# Reshaping a minibinder against the phosphomevalonate dehydratase small subunit

The target is the small subunit of phosphomevalonate dehydratase from Methanocaldococcus jannaschii.

Target sequence: MELKGRSISKGIIEGIAIVSKKPFSFLGGVDEEGNIIDKDSDLYGQSLKGKIFVFPYGRGSTVGSYVIYGLAKRGILKGIVNKECEPIVATGAILGGIPLVDKIDIEEIKTGDRIVVDGNTGVVKILNK

Starting minibinder: MTEEEKEQFFKKAVEVLVNNLSEEVEIAVFKFFVKEFGEKEGRKKLLELYKENGLEPLSDLIQ

The two are predicted to dock like this:
């Protein structure tokens, strides 16, 4: 199944999706190892390590860009898919060098799906559907 | 950072600012510069980057 969205950060990555149905704040929501530490998150106790993170949109302060950048540089966060990407998340993904596509119907993606995020074309492909 | 890593960082920073310039993005990018180079040197480098690319600061924070 292919989903067409908008290219925000270039690059192509294939990986396992981890999906939050709620807006996510990187400041205070994830630690330096990629563990989700916000007890109000629907992903609490899970890890972003080696994953493509799918969530509706980010919220919180400009520090969120730096958190994303750090996770990307350490190879923990592999890519991002959004319903609607805001500038702070875009900034972190671009500077960190990981693909980001938004304007995606993220309800089509489930945690554990193997997906391809093509940040050059704005296409997200679900390989196991 | 190596000289090559600095060059890539500046190139990506220009890409962000040219395509997404807003006060919020500018503040976020400035914080990256402060983190990498310190406040005094980071501010200087960011303002040089603005001048080189025909950008004007939006926030009093970086001026």
């Amino acid at each position: 199944m292919e989903l067409k969205g908008r290219s925000i950060s270039k690059g192509i990555i294939e990986g396992i999706a981890i999906v939050s149905k709620k807006p996510f704040s990187f400041l205070g929501g994830v630690d330096e190892e990629g563990n989700i530490i916000d007890k109000d998150s629907d992903l609490y106790g899970q890890s972003l390590k080696g994953k493509i993170f799918v969530f509706p949109y980010g919220r919180g302060s400009t520090v969120g860009s730096y958190v994303i950048y750090g996770l990307a540089k350490r190879g923990i966060l592999k890519g991002i898919v959004n319903k609607e990407c805001e500038p702070i998340v875009a900034t972190g993904a671009i500077l960190g060098g990981i693909p980001l596509v938004d304007k995606i119907d993220i309800e089509e993606i489930k945690t554990g799906d193997r997906i391809v995020v093509d940040g050059n074309t704005g296409v997200v492909k679900i390989l196991n559907k | 950072m190596t000289e090559e890593e600095k060059e890539q960082f500046f190139k990506k920073a220009v890409e962000v600012l040219v395509n997404n310039l807003s006060e919020e993005v500018e503040i976020a990018v400035f914080k990256f510069f402060v983190k990498e180079f310190g406040e005094k040197e980071g501010r200087k480098k960011l303002l040089e980057l603005y001048k080189e690319n025909g950008l004007e600061p939006l926030s009093d924070l970086i001026q």

All structures and outcomes here are computed predictions, and none has been tested at the bench.

## The second helix beside target Y66

Round 1 changes K to E at position 35, in the binder's second helix, and scores level with the starting design. The lysine rests against target Y66, and glutamate keeps that contact while adding a hydrogen bond. Elsewhere, binder E36 gains a hydrogen bond to target Y69, and target T62 trades its contact with binder A28 for one with E24. The extra hydrogen bonds bring no net benefit, so the starting design remains the current lead.

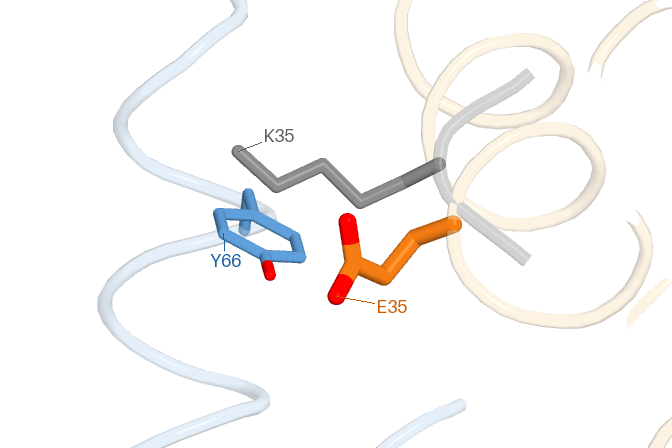
K to E at position 35 beside target Y66, with the old side chain in gray, the new one in orange and the target in blue. The close-ups each come from a single predicted structure, whose polar contacts are dashed; a bond that most other predictions lack is treated as absent in the text.

## Positions 20 and 32 and the target's helices

Round 2 changes N to Y at position 20, in the first helix, and scores far above the starting design. Asparagine only grazes target I94, whereas tyrosine lies against P87, A90 and I94. The ring probably helps by covering a nonpolar patch that suits a short, polar amide poorly. Binder F9 also takes over from V16 in contacting target L95, and binder E24 reaches target T62. This design becomes the current lead.

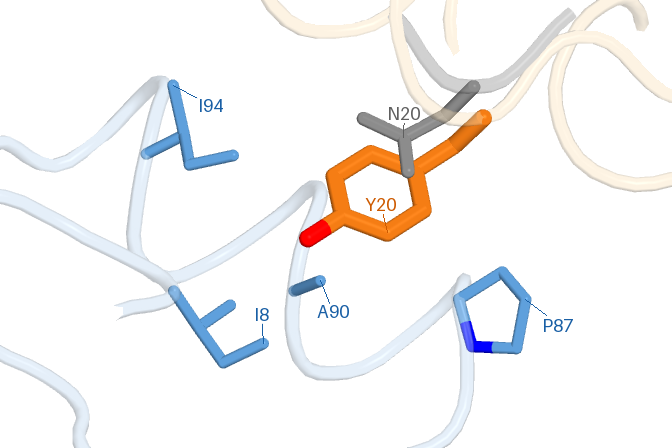
N to Y at position 20, with target I8, P87, A90 and I94.

In round 3, F to L at position 32 in the second helix puts the design far above the current lead. Leucine keeps the phenylalanine's contacts with target Y66, Y69 and L95 but gives up S65. Meanwhile, binder F9 and K35 settle against target Y69, and binder E36 forms a hydrogen bond to it. A plausible reading is that the smaller hydrophobic side chain lets its neighbors close around that tyrosine. L32 is carried forward with Y20.

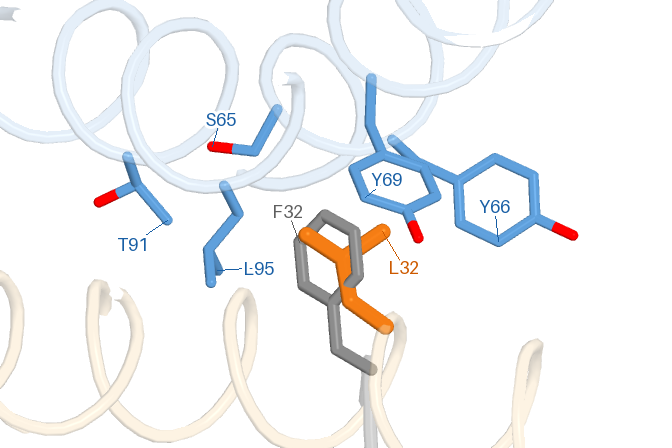
F to L at position 32, with target S65, Y66, Y69, T91 and L95.

Round 4 tries L to Y at position 32, which scores far below the current lead. Tyrosine retains the leucine's partners and adds hydrogen bonds to target S65 and to the backbone of S65 and Y66. The first helix also gains contact with target I94. However, binder F9 leaves target Y69, K35 leaves Y66, and K31 loses its hydrogen bond to T62, bonding through its backbone to Y66 instead. Both aromatic residues fare worse here than leucine, which suggests that fit matters more than added polar contacts. Leucine stays.

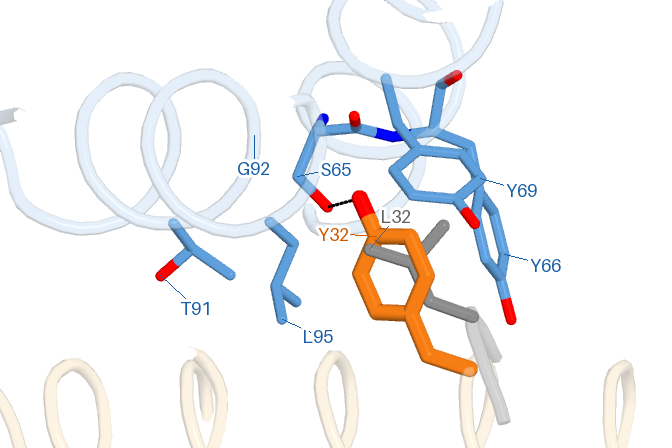
L to Y at position 32, with target S65, Y66, Y69, T91, G92 and L95.

With Y to T at position 20, round 5 lands far below the current lead. The tyrosine covers target P87 and A90, but the threonine variant cannot be placed reliably on the target, so its contacts are unknown. Like asparagine, threonine is probably too short and polar to cover this patch. Y20 is retained.

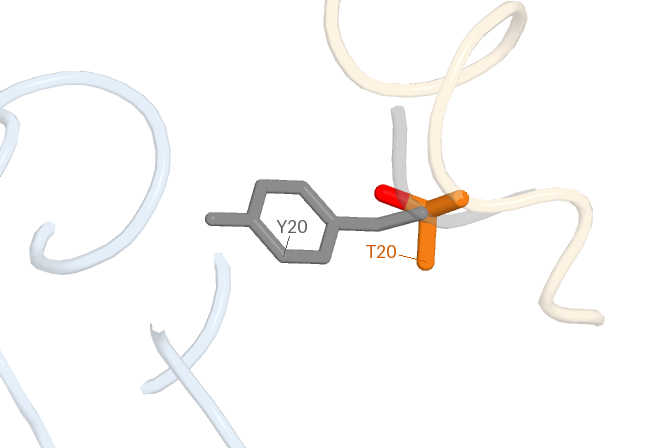
Y to T at position 20, with the old binder overlaid on the new pose and no target residue near enough to draw.

## The second helix along target T62, Y66 and Y69

Round 6 changes K to M at position 35 and scores slightly below the current lead. Both side chains lean on target Y66 and Y69, so the contacts do not explain the small drop. Removing the charge here buys nothing, and lysine stays.

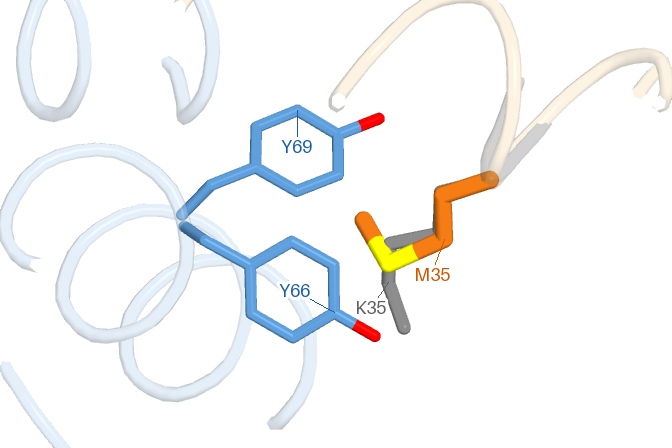
K to M at position 35, with target Y66 and Y69.

Round 7, E to L at position 24, comes out about even with the current lead. Glutamate, early in the second helix, touches target T62 and I88, while leucine touches only T62. Neither the charge nor the I88 contact appears essential, and the change is not kept.

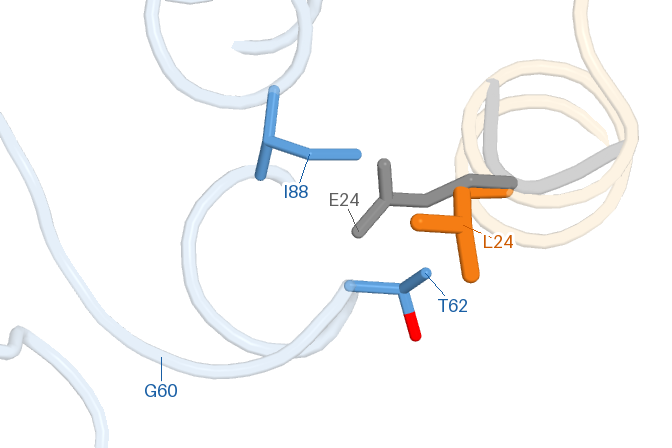
E to L at position 24, with target G60, T62 and I88.

In round 8 the change is E to M at position 36, and the result scores far below the current lead. Methionine still lies against target Y69 but loses the glutamate's hydrogen bond to it. Binder K35 also lets go of Y69 and gains a hydrogen bond to target Y66. A carboxylate is a good acceptor for a tyrosine hydroxyl, so losing that pairing is a likely cause of the drop. E36 remains.

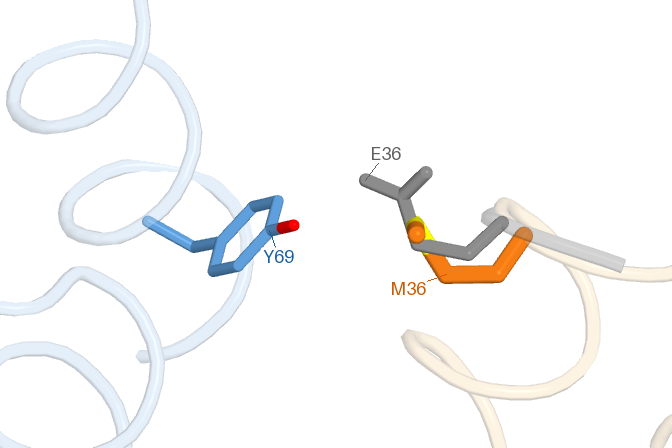
E to M at position 36, with target Y69.

Changing A to E at position 28 in round 9 sends the design far below the current lead. The alanine, midway along the second helix, sits just within reach of target T62, S65, I88 and T91. With glutamate, the prediction gives no trustworthy arrangement of the complex. There is probably too little room for a longer side chain, especially one whose charge would be partly buried, though this one change cannot separate size from charge. Alanine is kept.

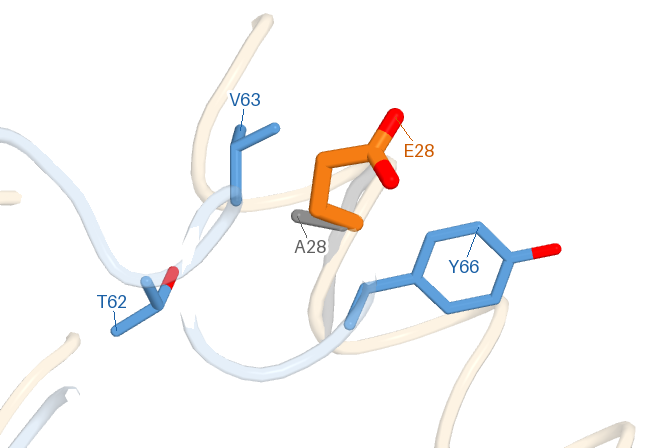
A to E at position 28, with the old binder overlaid on the new pose and target T62, V63 and Y66 drawn.

Round 10 changes K to M at position 31 and scores slightly above the current lead. The lysine's hydrogen bond to target T62 gives way to methionine resting on target Y66. A flexible, sulfur-containing side chain suits an aromatic ring, and that packing may be worth a little more than a hydrogen bond that competes with water. M31 joins Y20 and L32 in the current lead.

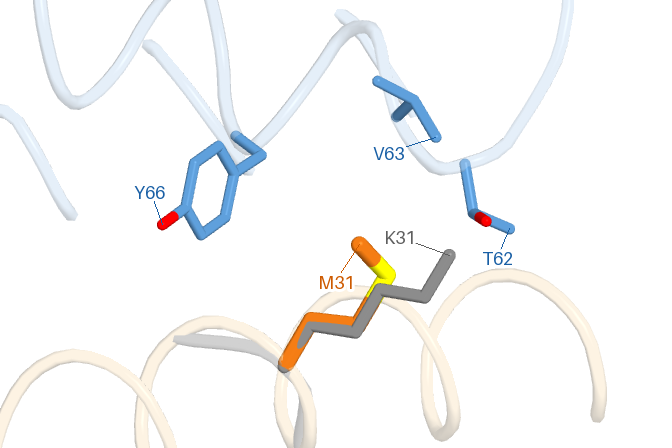
K to M at position 31, with target T62, V63 and Y66.

## The loop near the binder's C terminus

Round 11 makes the change E to K at position 56, which scores on a par with the current lead. Neither residue holds a lasting contact with the target from this loop, which probably explains why reversing the charge matters so little. Glutamate stays.

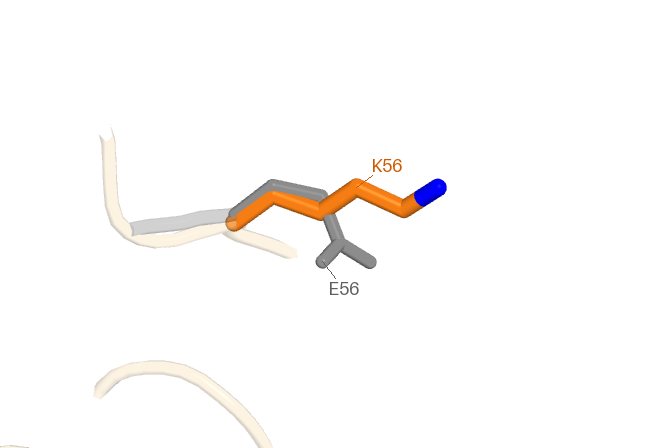
E to K at position 56, with no target residue near enough to draw.

## Positions 35, 24 and 27 on the second helix

In round 12, K to S at position 35 leaves the design level with the current lead. Lysine spans target Y66 and Y69, whereas serine only brushes Y66, and binder V25 loses its contact with target P87. The packing at position 35 therefore seems dispensable, but serine offers no gain and is not adopted.

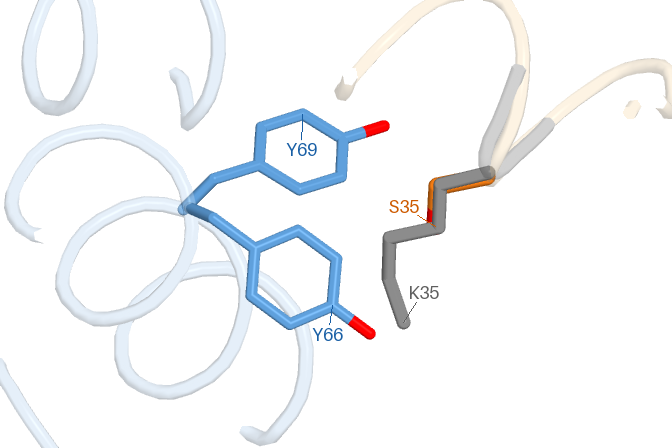
K to S at position 35, with target Y66 and Y69.

Round 13 changes E to H at position 24 and scores about the same as the current lead. As leucine did, histidine keeps the contact with target T62 and drops the one with I88. Acidic, aliphatic and aromatic side chains all appear acceptable here, and E24 stays in place.

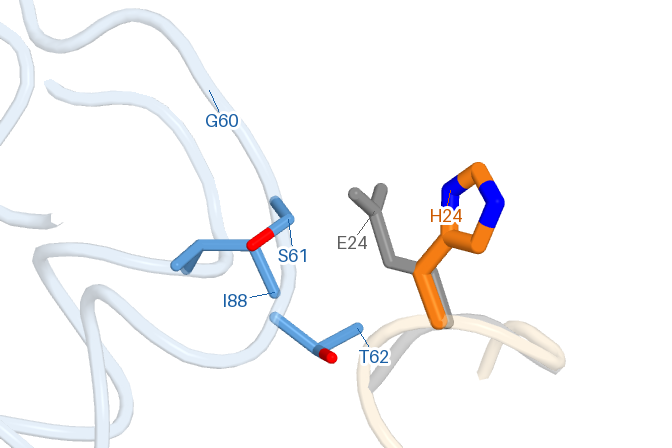
E to H at position 24, with target G60, S61, T62 and I88.

For round 14, I to N at position 27 roughly ties with the current lead. Isoleucine sits against target T62, which asparagine hardly reaches, and binder K35 gains a hydrogen bond to target Y66. Either the lost packing is worth little or the new bond offsets it. The change is not carried forward.

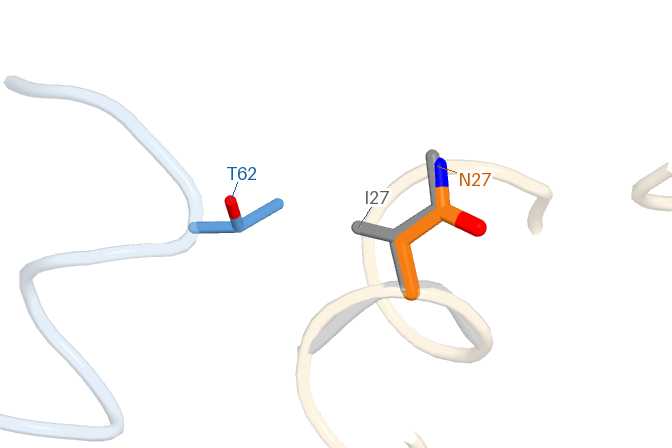
I to N at position 27, with target T62.

## The whole interface

The best design comes from round 10 and scores far above the starting design, with a confidently predicted interface. It carries N to Y at position 20, F to L at position 32 and K to M at position 31.

Final sequence: MTEEEKEQFFKKAVEVLVNYLSEEVEIAVFMLFVKEFGEKEGRKKLLELYKENGLEPLSDLIQ

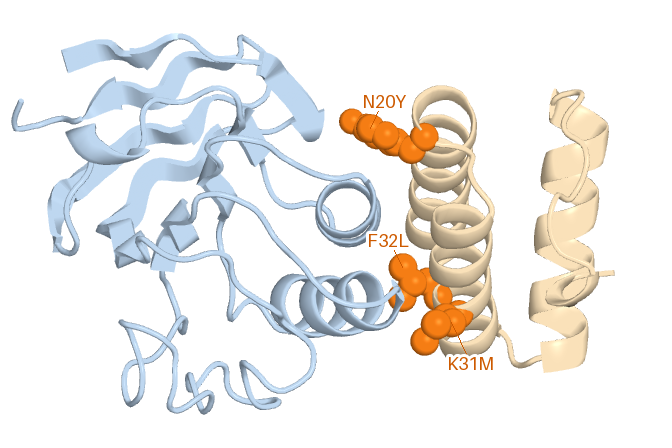
The final complex, with the target in pale blue, the binder in pale orange and the side chains that differ from the start as orange spheres.

The predictions favor a binder that covers two neighboring surfaces. One is the target's nonpolar stretch from P87 to L95, met by binder F9, K12, V16, Y20 and V25. At position 20, a large ring does much better than the short polar residues tried. The other is the target's Y66 and Y69 pair. There the predictions favor a medium-sized aliphatic residue such as leucine at binder position 32, a hydrogen bond acceptor such as glutamate at 36 and, more modestly, methionine at 31.

They disfavor aromatic rings at 32, a nonpolar replacement at 36 and a long, charged side chain in place of the small alanine at 28. Binder positions 24, 27, 35 and 56 respond little to the changes tried. Extra hydrogen bonds alone are a poor guide to predicted binding on this target, where the largest gains appear to come from matching side chain size and shape to the surface.